Mutating a minibinder against a bacterial ferredoxin-type protein

The target was a bacterial 4Fe-4S ferredoxin-type domain-containing protein.

Target sequence: MSLFRSPLRPPGAAAEKDFTRLCVRCGQCVEVCPHQCLELMGGFGRERRTPRVTPRRAPCRLCMKCPPACPSGALDPSITDMHRAGMGRAYILRDRCHNYTDGTICMTCYDRCPLRGKAVVLSGGITPAVTTACVGCGVCEYVCPVKAVEVLPASAPGVPPTAAPTLKVPGGGA

Starting minibinder: MSKEEYEKRKKKFKKALERNWEKKFGISPKNESELIDEITNRISRIYGDQEEFSDEYQEKVAEEIIDALKEEMSQ

This is the structural model for those sequences.
């Protein structure tokens, strides 16, 4: 029911409505994750026993082992490139990030990003900024000392896709 | 972004939500003012000072949110 608490899915996940239908709740993705970033959701309903990432507990490190381990296609096994993980997008909350509130130089999210220099860049050489290449792994949310980063899942309203596909019209064969 | 500009964007987004609510449900959102405010506050905090959160993008996000709400409430 929570519109704003859509789960952050593992790399390669189908769209949320298809994901809960396709997932057979087997836990194979949890078992293969070397970073133990996946856990099966509790509660009752369509999301029960489906995998999620909670970045502040343990972020995805983009090892990309979980899509091939999925037997049902809820995680697309062809998604093996970490740049196509497609989990979501990070947003820096300017009311919390010290770079924006008082001009303190902090580059922790940049330094720790697995896609440093692509997904997170240094604006003006010193201020981290998230780009459209972000795949939503959650490392930046985990490491931020003031909790100024929030990762939104790809299924959340208004989250743009990662930059790799630029096709906005179906059947976009030139 | 100035505080004035941020609050102006927040106000515009709230209006976009309300317009899309009326369009999709056919009734005023006044009985749901608390929900509308909650959505407005959260979206504005995350997107509100992003350069890409233009008037056109705000309308797209508002429409997507209202569509998702109608689908959920129909179940």
């Amino acid at each position: 029911m929570s519109l704003f608490r859509s789960p952050l899915r593992p790399p390669g996940a189908a769209a949320e409505k298809d994901f809960t239908r396709l997932c057979v709740r087997c836990g194979q993705c949890v078992e293969v994750c070397p970073h133990q970033c996946l856990e099966l959701m509790g509660g009752f309903g369509r999301e029960r026993r489906t995998p999620r990432v909670t970045p502040r507990r343990a972020p995805c490190r983009l090892c990309m082992k979980c899509p091939p381990a999925c037997p049902s296609g809820a995680l697309d096994p062809s998604i093996t490139d970490m740049h196509r993980a497609g989990m979501g997008r990070a947003y820096i909350l300017r009311d919390r990030c010290h770079n924006y509130t008082d001009g303190t130089i902090c580059m922790t999210c940049y330094d720790r990003c697995p896609l440093r220099g692509k997904a997170v860049v240094l604006s003006g050489g010193i201020t981290p900024a998230v780009t459209t290449a972000c795949v939503g792994c959650g490392v930046c949310e985990y490491v931020c000392p003031v909790k100024a980063v929030e990762v939104l899942p790809a299924s959340a309203p208004g989250v743009p896709p990662t930059a790799a596909p630029t096709l906005k019209v179906p059947g976009g064969g030139a | 972004m100035s505080k004035e500009e941020y609050e102006k964007r927040k106000k515009k987004f709230k209006k976009a939500l309300e317009r899309n609510w009326e369009k999709k449900f056919g009734i005023s959102p006044k009985n749901e003012s608390e929900l509308i405010d909650e959505i407005t506050n959260r979206i504005s905090r995350i997107y509100g000072d992003q350069e890409e959160f233009s008037d056109e993008y705000q309308e797209k996000v508002a429409e997507e949110i209202i569509d998702a709400l109608k689908e959920e409430m129909s179940q």

All structures and mutation effects described here were computed, and none was measured in an experiment.

Round 1 made the mutation I65→L in the binder's third helix, and it was predicted to be tolerated. Isoleucine had rested against the target's L3 and P157, whereas leucine kept only P157. The two side chains are equally large and nonpolar, which probably made the exchange easy. With no gain, the starting sequence remained the working design, the one on which new mutations were made and against which they were judged.

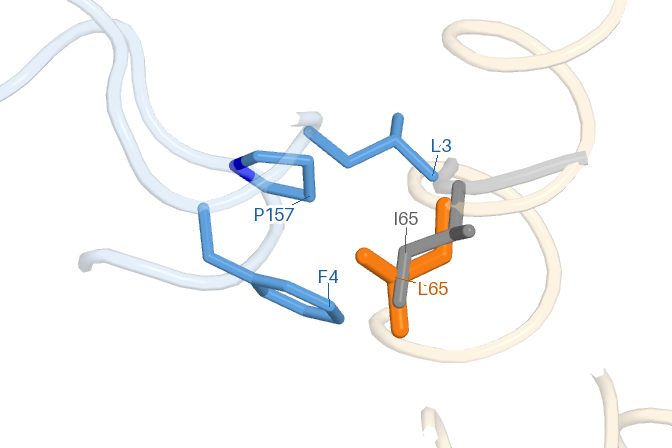
I65→L beside the target's L3, F4 and P157, with the old side chain in gray, the new one in orange and target residues in blue. Dashes in these pictures mark polar contacts in a single prediction; the description keeps to bonds found in a majority of the models.

In round 2, E72→D left the ranking essentially unchanged. This glutamate in helix 3 had only grazed the target's M1 and S2, and the shorter aspartate made no lasting contact. There was apparently little to lose, and E72 was kept.

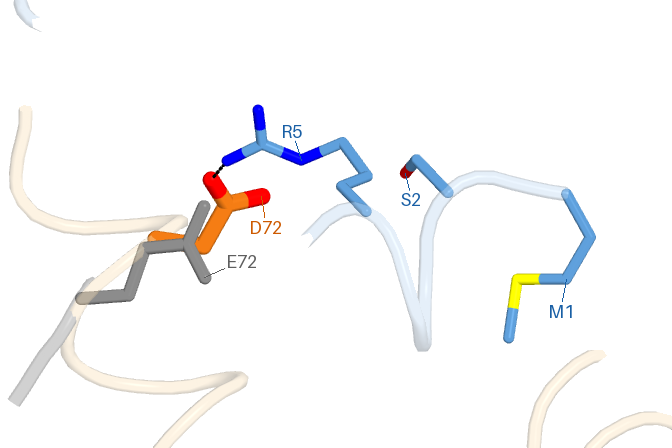
E72→D with the target's M1, S2 and R5.

Round 3 tried L69→M, also in helix 3, and the predicted effect was neutral. Leucine had lain against the target's L3. The longer, more flexible methionine preserved that contact and reached the target's M1 as well, but the extra touch brought no advantage, so L69 stayed.

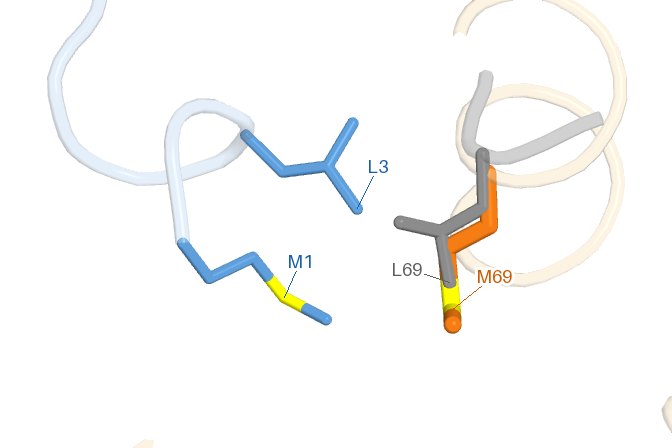
L69→M with the target's M1 and L3.

Round 4 combined R42→M in helix 2 with E64→H in helix 3, and the pair ranked lower. R42 had leaned on the target's F4 and formed a salt bridge with its E150, while E64 had hydrogen-bonded to the backbone of target G158. The variant could not be placed reliably on the target, so its contacts were unknown and neither mutation could be singled out. Both were dropped.

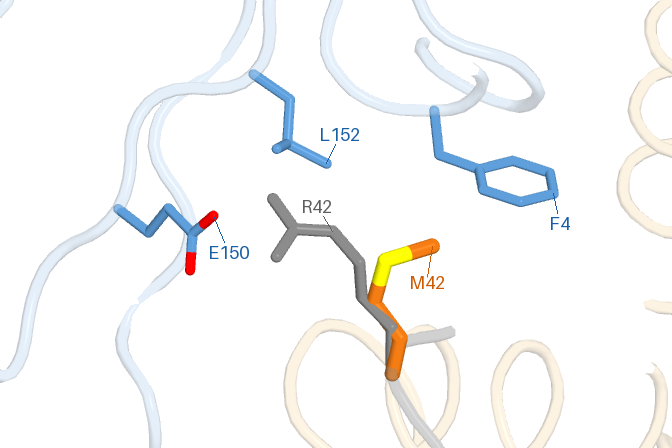
R42→M with the target's F4, E150 and L152.

Round 5 reversed a charge with R42→E, which was predicted to be advantageous. Like arginine, glutamate lay against the target's F4, but it formed a salt bridge with target R5 and sat close to the like-charged E150. The binder's R45 left the target's L93 and D95 and took over the bridge to E150. Meanwhile the binder's loop residue Q50 settled against target Y91 and hydrogen-bonded to the backbone of I92. This rearrangement seemed to outweigh any repulsion, showing that an existing salt bridge need not be the best use of a position. E42 entered the working design.

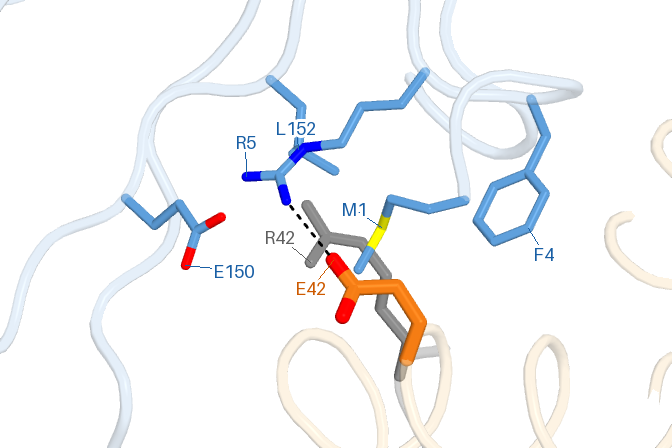
R42→E with the target's M1, F4, R5, E150 and L152.

For I46→D in round 6, the predicted effect was strongly negative. The binder's I46, in helix 2, had nestled against Y91, E150 and L152 on the target's strands. No dependable binding arrangement emerged with aspartate. It likely failed to supply the nonpolar surface needed there and also put a negative charge beside E150. Isoleucine was retained.

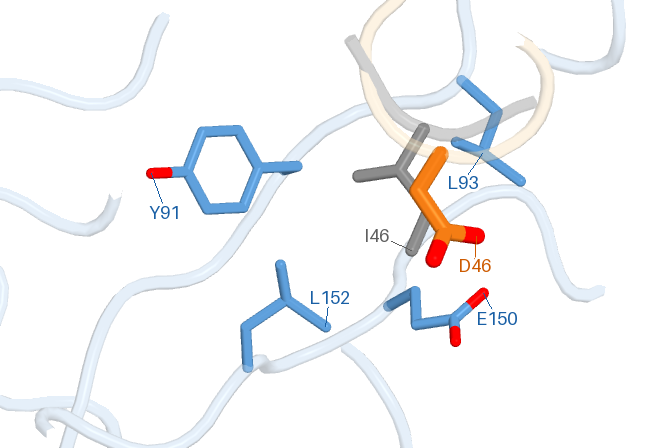
I46→D, with the variant overlaid on the earlier design's pose, beside the target's Y91, L93, E150 and L152.

Round 7 shortened a side chain with E64→D, and the variant ranked lower. Glutamate's hydrogen bond to the backbone of target G158 disappeared, and aspartate merely brushed P157. Other contacts shifted too: the binder's E72 gained a salt bridge with target R5, while its Q75 lost a hydrogen bond to target R46. Since the charge was unchanged, reach was probably what mattered, and the mutation was discarded.

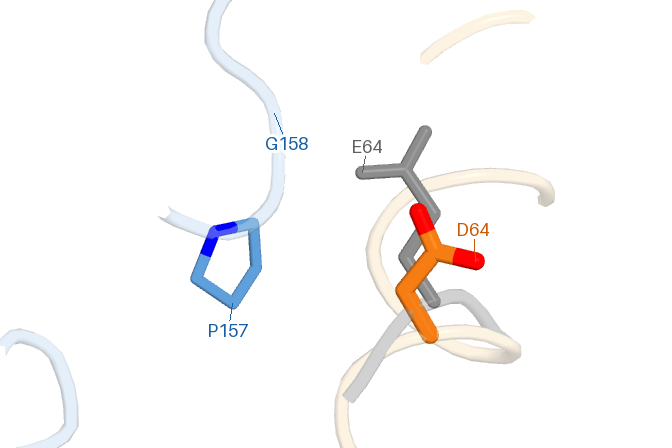
E64→D with the target's P157 and G158.

In round 8, E64→M was predicted to be damaging. Methionine was long enough to lie against the target's P157, but it did not reproduce the hydrogen bond to G158. Together with the aspartate result, this suggested that the position needed both length and a polar tip. The working design kept E64.

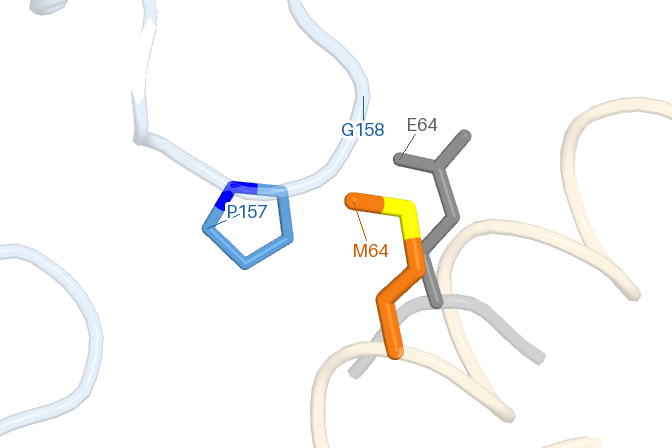
E64→M with the target's P157 and G158.

Round 9 introduced I65→A, and the predicted effect was positive. By then isoleucine was touching only the target's P157, a contact that alanine maintained. In helix 2, the binder's I39 moved from target F4 to L3, and E42 gained packing and a hydrogen bond with target S2 and was no longer close to E150. The binder's Y47 lost contact with target L152. Removing bulk may have let the target's N-terminal segment settle better against the helices, something the equally large leucine would not have allowed. A65 was carried forward.

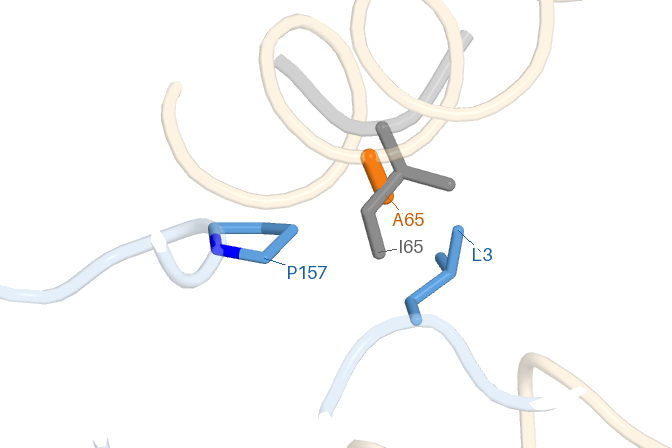
I65→A with the target's L3 and P157.

Round 10 restored the original arginine with E42→R and ranked far lower. Glutamate had been lying against the target's S2 and F4, hydrogen-bonding to S2 and to the backbone of L3 and F4. Arginine kept the F4 packing but exchanged those bonds for its old salt bridge with E150. The binder's R45 returned to target L93 and D95, near the like-charged R96, and Q50 lost its bond to the backbone of target I92. Much of round 5 was thus undone. A carboxylate can accept hydrogen bonds from backbone amides, which arginine's charged tip cannot, and this may explain part of the preference. E42 stayed.

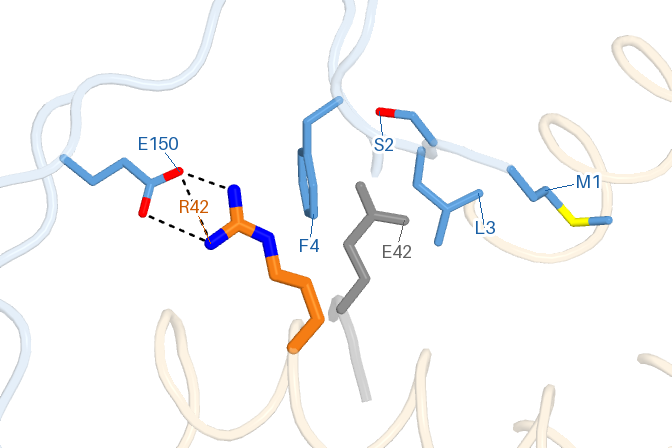
E42→R with the target's M1, S2, L3, F4 and E150.

Round 11 paired I39→H in helix 2 with A68→Y in helix 3, a combination predicted to be advantageous. Histidine rested on the target's L3, as isoleucine had. Alanine had scarcely reached the target's L3 and P157, whereas tyrosine pressed against both. The binder's I43 and A65 also gained contact with L3, and V61 with target G158, although Y57 and L69 lost packing against G158 and M1, respectively. An aromatic ring filling space by leucine and proline was a plausible source of the gain, but neither mutation was tested alone. Both joined the working design.

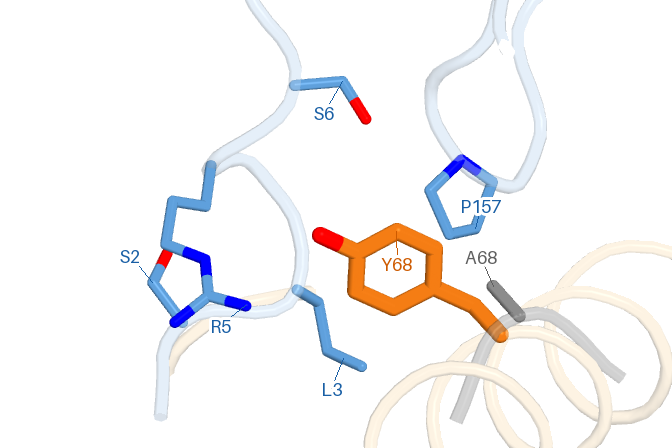
A68→Y with the target's S2, L3, R5, S6 and P157.

The charge reversal E63→K in round 12 was predicted to be tolerated. Neither side chain at this helix 3 position made sustained contact with the target, which probably explained why its charge mattered so little. E63 was left in place.

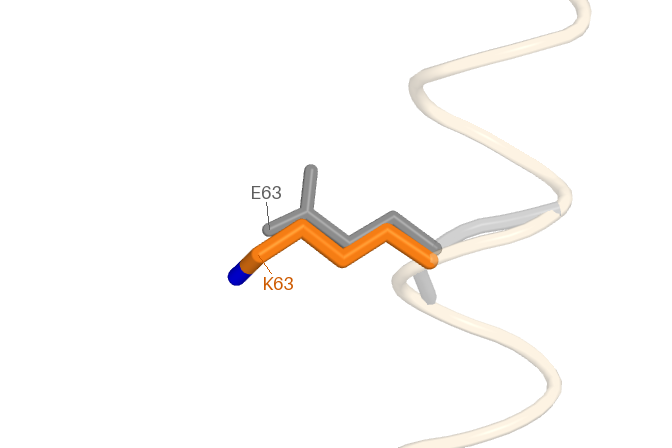
E63→K, with no target residue near enough to be drawn.

Round 13 brought together H39→Y and Q50→W, and the pair was predicted to be severely damaging. H39 had touched the target's L3, and Q50 had lain against target Y91 while bonding to the backbone of I92. The variant's position on the target was too uncertain to read contacts from. Either larger ring might have crowded the interface, and tryptophan lacks glutamine's amide group, but the cause could not be assigned. Neither mutation was kept.

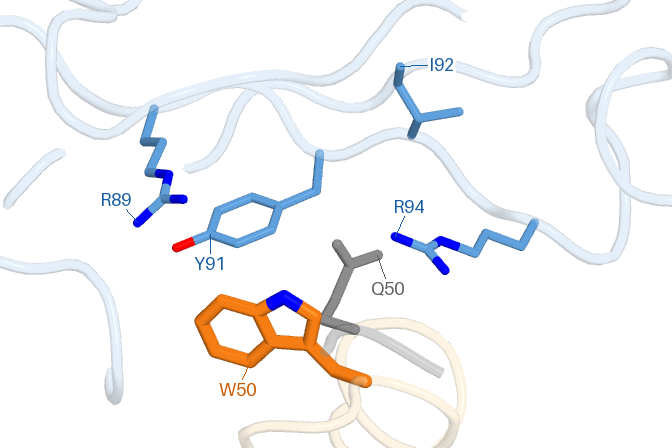
Q50→W with the target's R89, Y91, I92 and R94.

With R45→N in round 14, the design ranked much lower. This helix 2 arginine had been bridging to the target's E150. The short, neutral asparagine only skimmed target D95, and the binder's Q75 also lost its hydrogen bond to target R46. A long, positive side chain appeared important beside these acidic residues, so R45 remained.

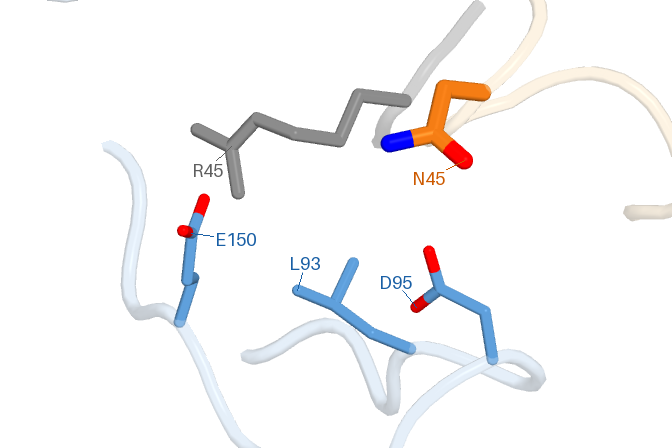
R45→N with the target's L93, D95 and E150.

Round 15 tested I43→M with A65→W, and the predicted effect was sharply negative. I43 in helix 2 had packed against the target's L3 and F4, and A65 against L3 and P157. No trustworthy complex was obtained. Tryptophan may have been too bulky where alanine had outranked isoleucine, though methionine could also have contributed. Both mutations were set aside.

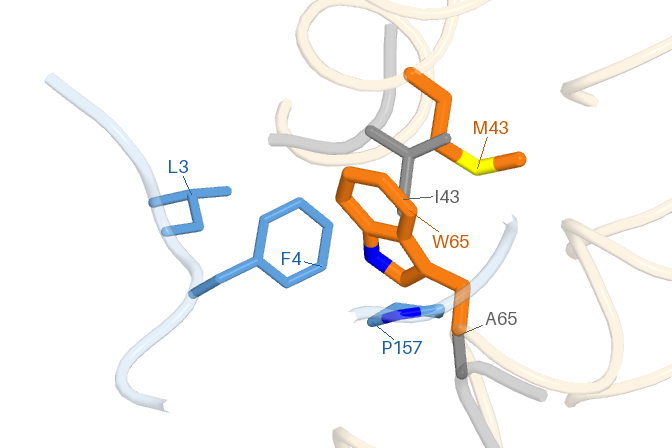
A65→W and I43→M with the target's L3, F4 and P157.

In round 16, S54→T together with Y68→F ranked higher. Neither serine nor threonine at loop position 54 held a contact with the target. Phenylalanine preserved tyrosine's packing against the target's L3 and P157 and added contact with R5. Losing the hydroxyl may have helped the ring fit, but an indirect effect of threonine on the binder's loop could not be excluded. Both mutations were adopted.

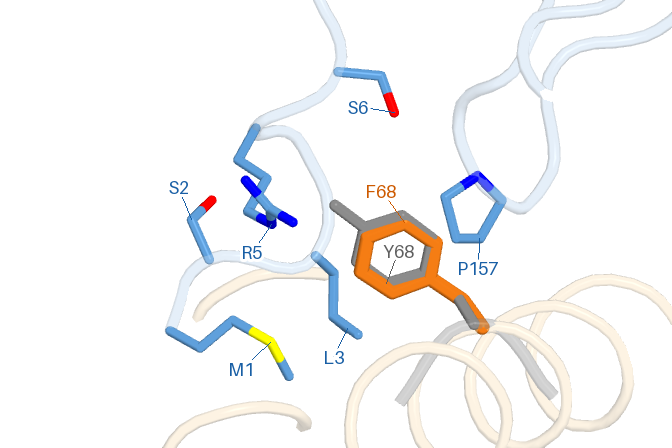
Y68→F with the target's M1, S2, L3, R5, S6 and P157.

That variant was the best overall. Carrying I39→H, R42→E, S54→T, I65→A and A68→F, it ranked far higher than the starting design and had a confidently predicted interface.

Final design: MSKEEYEKRKKKFKKALERNWEKKFGISPKNESELIDEHTNEISRIYGDQEEFTDEYQEKVAEEAIDFLKEEMSQ

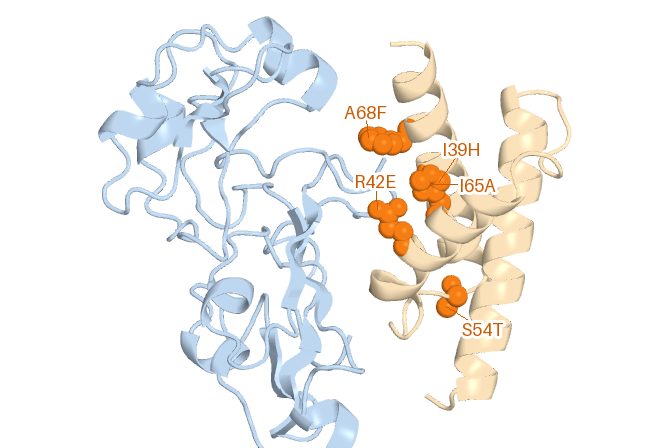
The whole final complex, with the target in pale blue, the binder in pale orange and the side chains that differ from the start as orange spheres.

Overall, the predictions favored a binder that enclosed the target's L3 and F4 with largely nonpolar side chains while holding its P157–G158 loop and the strands bearing Y91 and E150. In helix 2, this meant an acidic E42 to hydrogen-bond with the target's N-terminal segment, a long, positive R45 to pair with E150, and a hydrophobic I46 against F4 and Y91. H39 and I43 covered L3, while Y47 and Q50 packed on Y91 and bonded to the target's backbone. In helix 3, the predictions favored the long, polar E64 for reaching G158 and a small residue at 65. An aromatic ring at 68, against L3 and P157, featured in the best designs, though it was only ever changed alongside another position.

The predictions argued against arginine at binder position 42, a short, neutral residue at 45, an acid at 46, and a shorter or nonpolar residue at 64. Tryptophan at 50 or 65 also warranted caution, with the caveat that each was tried only as part of a pair. The substitutions tested at 63, 69 and 72 made little predicted difference.